# Interface mutations in a minibinder against a putative amidase domain-containing protein

The binder covered a surface of loops and helical segments on its target, a putative amidase domain-containing protein from Bacillota. This surface combined exposed phenylalanine, isoleucine and leucine side chains with polar residues and accessible backbone groups.

Target sequence: MDKVLPYNATAAIAYAKRWSLLRNPMYLDFTQLGGDCTNFISQCLYAGSHIMNYTPITGWYYRNANDRSASWTGVNFLHKFLTTNKGSGPFGRDVTLNEIVPGDVIQFGNDINGYHHSLLVLETTPDPTYDQILIATHSYDAINRPLSSYEFTKIRFIHIEGVRA

Starting minibinder, 84 residues: QPEPEDLSDEEAEEYAENLNNEFNRLISRLRERGQSVRGAPSVDLFLRQYPSSGQQKAIRYLEKRNPEFKELFEEFLREQRRRQ

In silico complex, binder last:
């Protein structure tokens, strides 16, 4: 029986602030391999959860650059993992703009490429505008960047509900 | 040794769709940087990013859905045979 633990959004945000303009040498830098944004968000989520899911194919884990899940680095794979995870590790659900909180994940994209970018929420406010949501991400590295500064035609908001042990 | 749980056909199709999106993103980024997408290196780079478990079933679905992937994967296979 899986135990649900709280997601430590404060730890995730602290990790994001430390590493948003740097690269943690424990992880491969994917900037030249299609983008590092989701790899960075996975690291933030791990800092807030400390529990991976080693299920082959559908899990969420990083053992090394050659042994990691698709969900660790792929935008749509991470969304699928978080929103359907019934096993170990972090889990969440799609929510509205008004429901996201610091430590949550935003993904955006366009009609041509689909969802292609993952962001960590650093700050927001009740009933926010996009100017009032500050994020961190990689590739191009950003810290405290307002969501309104991006161009997109698709957006989704993922609230992290907890972590299963 | 028990094998990883195999995907159903529906799960494999969804996995392949997600791989297709990731492949197209890789190709788009290579083009944005003015890099060639042709030949074995682009397919090799792509396959290195994903675990081998379930990969063959997903590749078969991807070949059916993405003509550019199919062409590049055939180039990749030809290059591998040449190196034998």
């Amino acid at each position: 029986m899986d135990k649900v633990l709280p997601y430590n959004a404060t730890a995730a945000i602290a990790y994001a602030k430390r590493w948003s303009l740097l690269r943690n040498p424990m992880y491969l830098d994917f900037t030249q391999l299609g983008g590092d944004c989701t790899n960075f968000i996975s690291q933030c989520l791990y800092a807030g959860s400390h529990i991976m899911n080693y299920t082959p194919i559908t899990g969420w884990y990083y053992r090394n650059a050659n042994d990691r899940s698709a969900s660790w680095t792929g935008v749509n794979f991470l969304h699928k993992f978080l929103t359907t995870n019934k096993g170990s590790g972090p889990f969440g659900r799609d929510v509205t703009l008004n429901e996201i909180v610091p430590g949550d994940v935003i993904q955006f994209g366009n009609d041509i490429n689909g969802y292609h970018h993952s962001l960590l929420v650093l700050e927001t406010t009740p009933d926010p505008t996009y100017d009032q949501i500050l994020i961190a991400t990689h590739s191009y590295d950003a810290i405290n960047r307002p969501l309104s500064s991006y161009e997109f035609t698709k957006i989704r908001f993922i609230h992290i509900e907890g972590v299963r042990a | 040794q028990p094998e990883p749980e195999d995907l159903s056909d529906e799960e494999a199709e969804e996995y392949a769709e997600n791989l297709n999106n990731e492949f197209n993103r890789l190709i788009s980024r290579l083009r944005e940087r003015g890099q060639s997408v042709r030949g074995a290196p682009s397919v090799d780079l792509f396959l290195r990013q994903y675990p081998s478990s379930g990969q063959q079933k997903a590749i078969r679905y991807l070949e059916k859905r993405n003509p550019e992937f199919k062409e590049l994967f055939e180039e990749f296979l030809r290059e591998q045979r040449r190196r034998q």

Helix 1 of the binder supplied most of the starting interface, running from target Lys80, past Asn76 and Phe77, to the target loop spanning Thr31 to Gly34. Helix 2 and the binder's loops added further packing. All structures and outcomes were computed rather than measured, with each effect judged by comparing predicted complexes. Each variant was made from, and compared with, the best design at that point, termed the template.

## 1. G54D/K64E

In simulations of the complex, the G54D/K64E variant bound less favorably than the template, which was retained. Binder Gly54, in a loop, had grazed target Ile57, while Lys64, in binder helix 3, had no consistent contact. The variant could not be placed reliably on the target. A carboxylate beside the nonpolar isoleucine, or the loss of glycine's flexibility, may have been unfavorable, but an effect of the charge reversal in helix 3 could not be excluded.

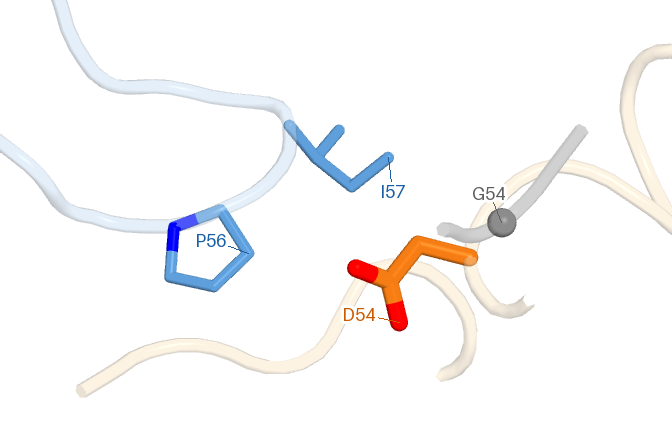
G54D is shown with target Pro56 and Ile57, with the old side chain in gray, the new one in orange and target residues in blue. Only one of the repeated predictions is pictured each time, with dashes for its possible hydrogen bonds; the text counts only contacts that most of the models share.

## 2. Y15F/P51S

If Y15F/P51S were adopted, the template was predicted to remain the better binder, so both mutations were dropped. Tyr15, in binder helix 1, had rested against target Ile57 and Phe77, whereas the binder's loop residue Pro51 made no stable contact. No dependable binding mode emerged for the variant. Phenylalanine preserves the aromatic ring, so the cost may have come from the missing hydroxyl, from a loop loosened by the loss of proline, or from both.

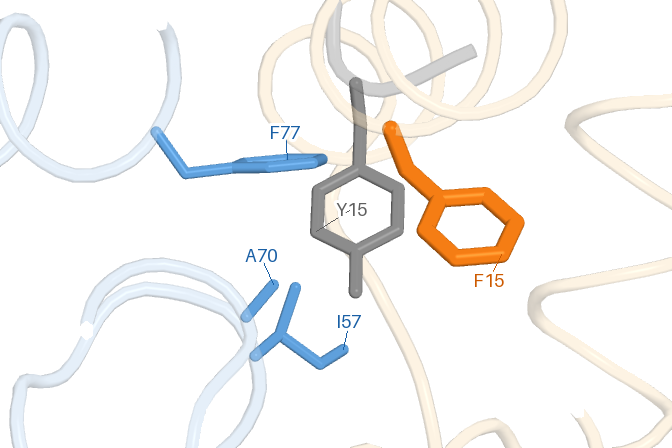
Y15F is overlaid on the template's pose, with target Ile57, Ala70 and Phe77.

## 3. N21Q/Q55V

Modelled with the target, the N21Q/Q55V variant appeared to be a far stronger binder, and it became the template. In binder helix 1, Asn21 had only brushed target Asn76. Gln21, longer by one methylene, hydrogen-bonded to that residue and to the backbone of target Asn113 and Tyr115. In a binder loop, Gln55 had lacked a steady partner, whereas Val55 packed against target Ile57.

Elsewhere, binder Asn18 and Gln49 gained hydrogen bonds to target Asn76 and Arg68, respectively, and binder Ser42 settled against target Leu33. Binder Leu19 and Tyr50 lost their packing with target Phe77, and binder Arg33 lost its bond to the backbone of target Thr31. Both the longer amide and the new nonpolar contact plausibly helped, although their contributions were not separated.

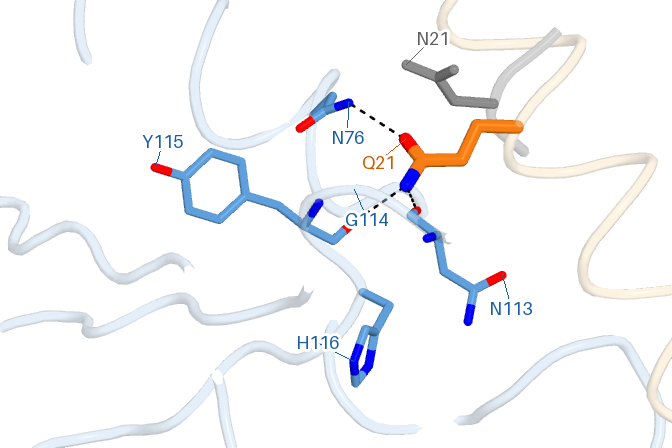
N21Q is shown with target Asn76, Asn113, Gly114, Tyr115 and His116.

## 4. Q21E/E22D

The effect of Q21E/E22D was to lower predicted affinity sharply, and the template stood. In helix 1, binder Gln21 had bridged target Asn76, Asn113 and Tyr115, while binder Glu22 lay against target Gly74 and Phe77 and hydrogen-bonded to the Val75 backbone. The variant's position on the target was uncertain. Glutamate lacks glutamine's hydrogen-bond donor and aspartate has less reach than glutamate, so either mutation could have disrupted this polar network.

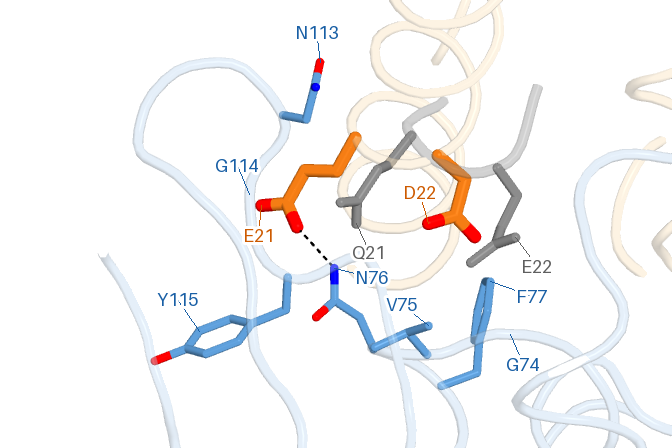
Q21E/E22D is shown with target Gly74 to Phe77 and Asn113 to Tyr115.

## 5. Y15D/Y50R

In simulations, Y15D/Y50R bound far less favorably than the template and was discarded. Tyr15 of binder helix 1 had covered target Ile57 and Phe77, and Tyr50, in a binder loop, had leaned on target Ala70. The new contacts could not be established. Charged side chains probably made poor substitutes for aromatic rings over this nonpolar patch, where they would have to shed water with little compensation.

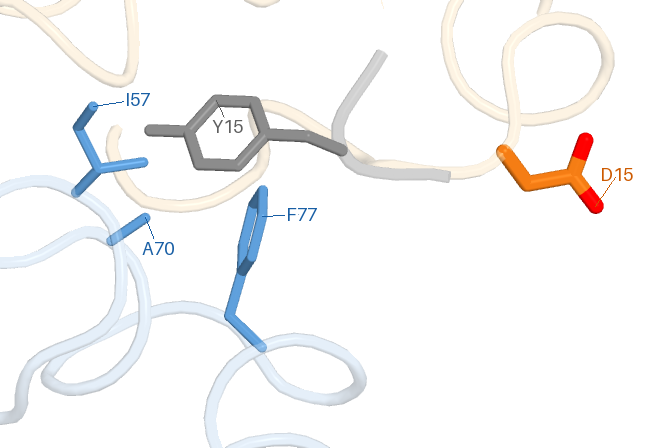
Y15D is superimposed on the template's pose beside target Ile57, Ala70 and Phe77.

## 6. R29F/L45F

Were R29F/L45F introduced, the template was expected to be much the better binder, and it was kept. Arg29 in binder helix 1 had contacted target Gly34 and hydrogen-bonded to its backbone. Leu45 in binder helix 2 had made glancing contact with target Leu28, Leu33, Ala65 and Asn66. The variant gave no trustworthy complex. Phenylalanine cannot supply the arginine's hydrogen bond, and its rigid ring may have crowded the target's loops at either position.

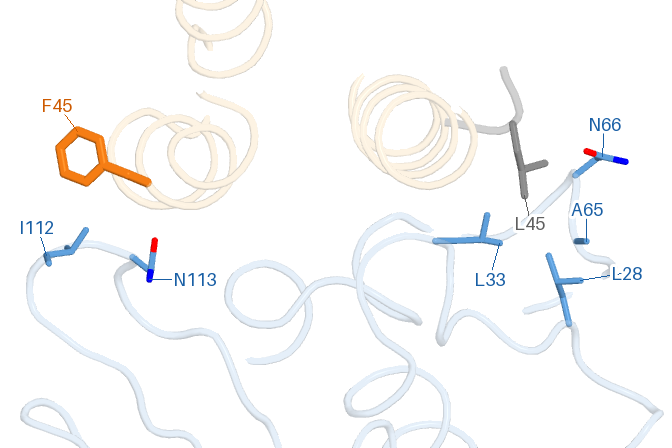
L45F is overlaid on the template's pose, with target Leu28, Leu33, Ala65, Asn66, Ile112 and Asn113.

## 7. Y15I/N18M

The modelled Y15I/N18M variant was seemingly a far weaker binder and was not carried forward. On helix 1, binder Tyr15 had engaged target Ile57 and Phe77, while binder Asn18 lay against target Asn76 and Phe77 and hydrogen-bonded to the former. Neither replacement could be located confidently at the interface. Loss of the aromatic ring, the amide or both may have outweighed anything offered by the new hydrophobic side chains.

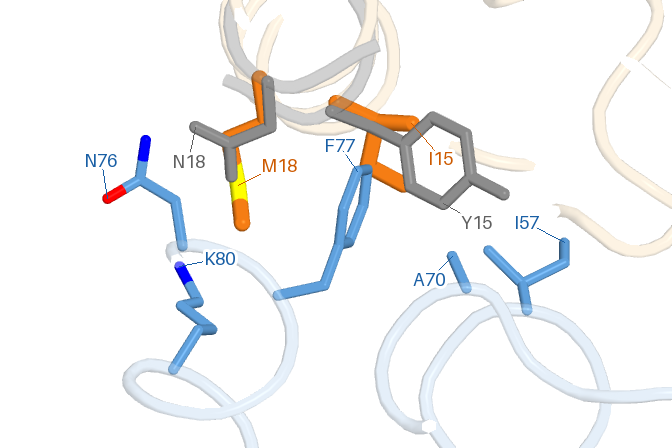
Y15I/N18M is shown with target Ile57, Ala70, Asn76, Phe77 and Lys80.

## 8. L19R

What L19R did was to reduce computed affinity greatly, leaving the template in place. Leu19, in binder helix 1, had only skimmed target Phe77, and the arginine variant adopted no well-defined binding mode. So slight a contact did not itself explain the loss. A long, charged side chain may have been poorly tolerated beside the aromatic patch, or may have disturbed the binder's own helical packing.

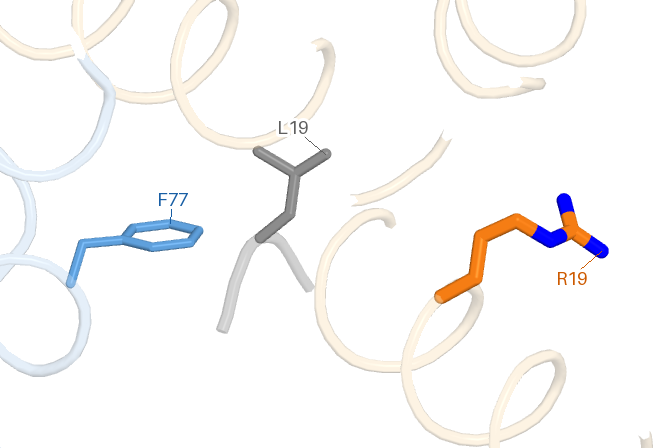
L19R is superimposed on the template's pose next to target Phe77.

## 9. S42R/Q49F

In the simulated complex, S42R/Q49F bound much less favorably than the template and was set aside. Both positions lay in binder helix 2. Ser42 had rested on target Leu33, and Arg42 reached both Leu33 and Gln32. Gln49 had packed against and hydrogen-bonded to target Arg68, whereas Phe49 lay against Arg68 and Ser69 without that bond. Touching more target residues therefore brought no net benefit, perhaps because of the lost polar interaction or the added bulk.

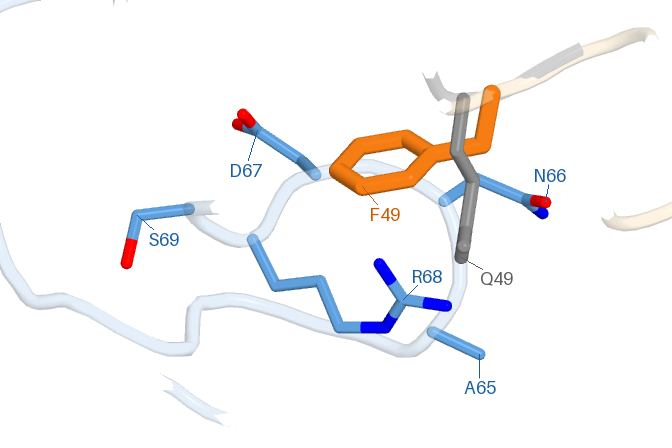
Q49F is shown with target Ala65, Asn66, Asp67, Arg68 and Ser69.

## 10. E14V/R33Q

If E14V/R33Q went ahead, the template was predicted to be the better binder, so it stayed unchanged. In helix 1, binder Glu14 had packed against target Lys80 and formed a salt bridge with it, but Val14 scarcely reached the lysine. Binder Gln33 kept a hydrogen bond to target Gln32, as Arg33 had. The lost charge pair was the likelier cause, although neither mutation was tested alone.

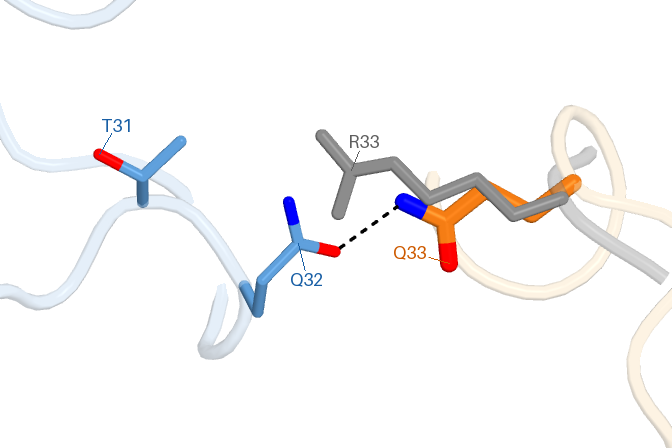
R33Q is shown with target Thr31 and Gln32.

## 11. L45A/Q49E

Modelled in the complex, L45A/Q49E seemed a much weaker binder and was dropped. In helix 2, binder Leu45 had lightly touched target Leu28, Leu33, Ala65 and Asn66, and binder Gln49 had hydrogen-bonded to target Arg68. Glutamate could in principle pair with that arginine, but the prediction was too uncertain to show any contacts. Alanine may have left a gap that no such pairing could offset, or the added charge may itself have been unfavorable.

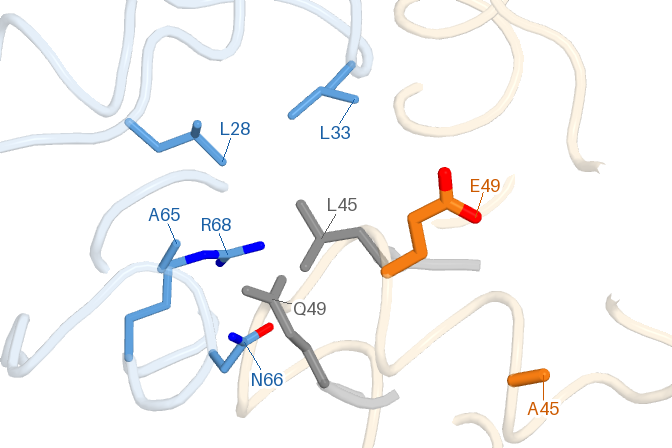
L45A/Q49E is overlaid on the template's pose, with target Leu28, Leu33, Ala65, Asn66 and Arg68.

## 12. L19P/L45F

The consequence of L19P/L45F was a steep fall in predicted affinity, and the template was retained. Both binder leucines had made marginal contacts, Leu19 with target Phe77 and Leu45 with the target loops around Leu33 and Asn66. The variant could not be positioned with confidence. Proline, which lacks a backbone amide hydrogen, probably distorted helix 1. L45F in helix 2 had now appeared in two unfavorable variants, but never in isolation.

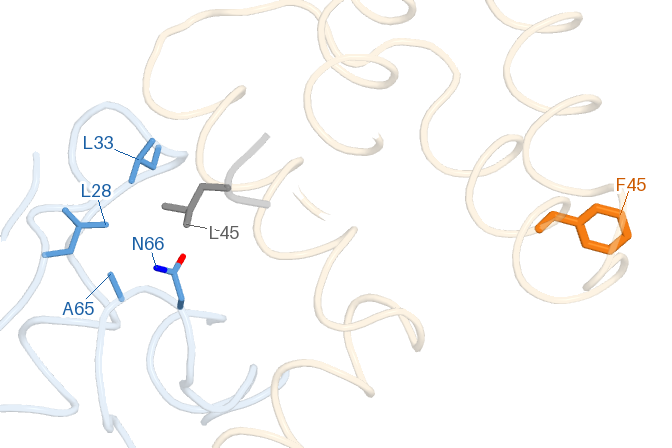
L45F is superimposed on the template's pose among target Leu28, Leu33, Ala65 and Asn66.

## 13. E22Q/Y50M

In simulations, the E22Q/Y50M variant bound far less favorably than the template and was not kept. Glu22 of binder helix 1 had sat against target Gly74 and Phe77 and bonded to the Val75 backbone, while the binder's loop residue Tyr50 covered target Ala70. No reliable arrangement was obtained. A neutral amide is generally a weaker acceptor for a backbone NH than a carboxylate, and methionine lacks tyrosine's flat face, so either change could have contributed.

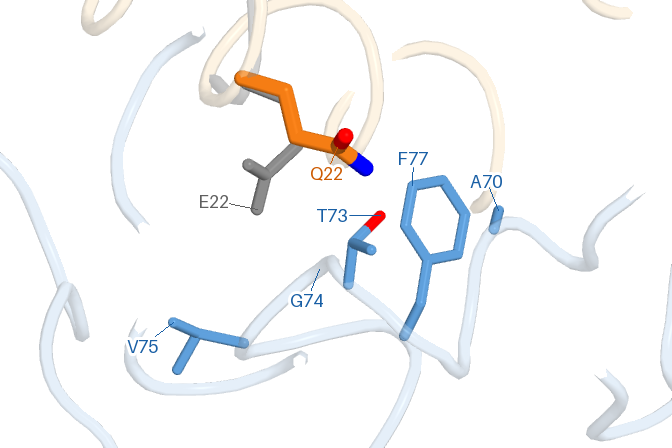
E22Q is overlaid on the template's pose, with target Ala70, Thr73, Gly74, Val75 and Phe77.

## 14. R29T

With R29T introduced, the template was predicted to be outperformed, and the variant replaced it. Arg29 in binder helix 1 had touched target Gly34 and hydrogen-bonded to its backbone. Thr29 gave up that bond but packed against both target Gly34 and Gln32. The hydrogen bond was thus dispensable in the model. A compact side chain may have fitted this loop better than a long, flexible one, a reading also compatible with the earlier result for R29F/L45F.

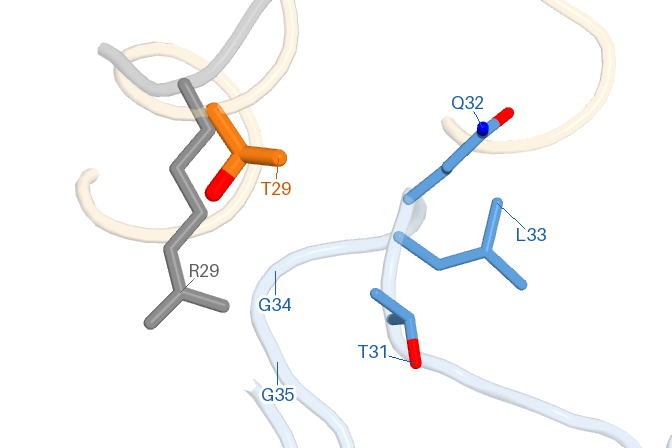
R29T is shown with target Thr31, Gln32, Leu33, Gly34 and Gly35.

## 15. R33M/S42A

The R33M/S42A variant, modelled with the target, appeared to be a stronger binder and became the template. In binder helix 1, Met33 lay against target Gln32, just as Arg33 had in the preceding template. In binder helix 2, Ala42 made only faint contact with target Leu33, where Ser42 had packed. These contacts did not explain the gain. A smaller cost of shedding water, or alanine's preference for helices, may have played a part.

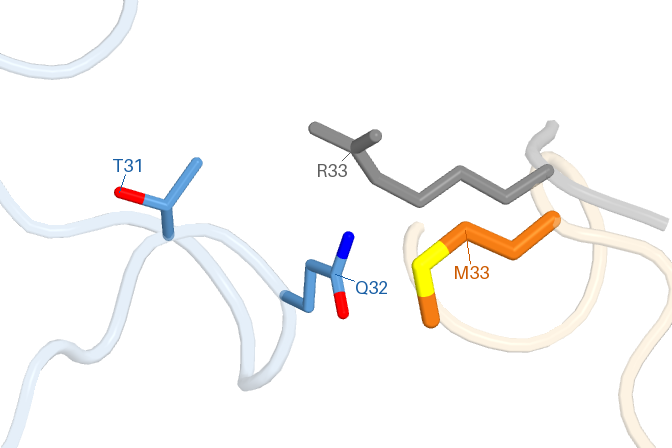
R33M is shown with target Thr31 and Gln32.

## Final design and target preferences

The best design overall carried N21Q/R29T/R33M/S42A/Q55V. Its interface was modelled with confidence, and it was predicted to bind far more favorably than the starting design.

Final sequence: QPEPEDLSDEEAEEYAENLNQEFNRLISTLREMGQSVRGAPAVDLFLRQYPSSGVQKAIRYLEKRNPEFKELFEEFLREQRRRQ

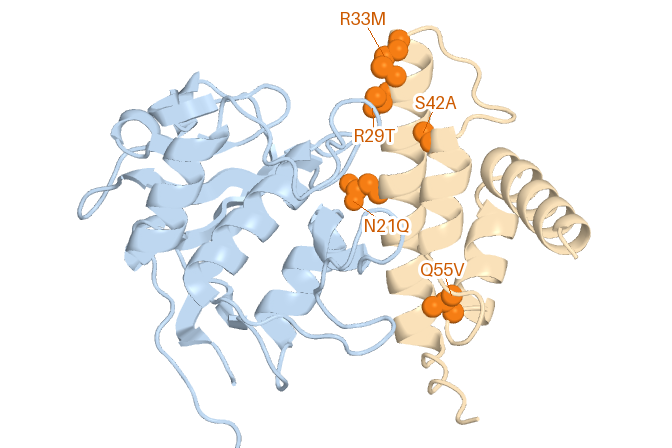
The final complex is shown with the target in pale blue, the binder in pale orange and side chains that differ from the start as orange spheres.

The predictions favored an interface carried by binder helix 1, with a carboxylate at position 14 for target Lys80 and tyrosine at 15 over target Ile57 and Phe77. At the centre, they favored amides at 18 and 21 for target Asn76, the latter long enough to reach the Asn113 and Tyr115 backbone, and glutamate at 22 for the backbone of target Val75. Against the target loop from Gln32 to Gly34, the preferred binder residues were uncharged: compact Thr29, nonpolar Met33 and small Ala42. Supporting contacts paired binder Gln49 with target Arg68, Tyr50 with target Ala70 and Val55 with target Ile57.

The predictions disfavored variants that placed charge near the target's Ile57, Ala70 and Phe77 patch, weakened the central hydrogen-bonding groups, removed the salt bridge, added bulk along helix 2, or replaced binder Leu19 or Leu45 despite their light contacts. Only L19R and R29T were examined singly, so the other preferences remained inferences from paired mutations.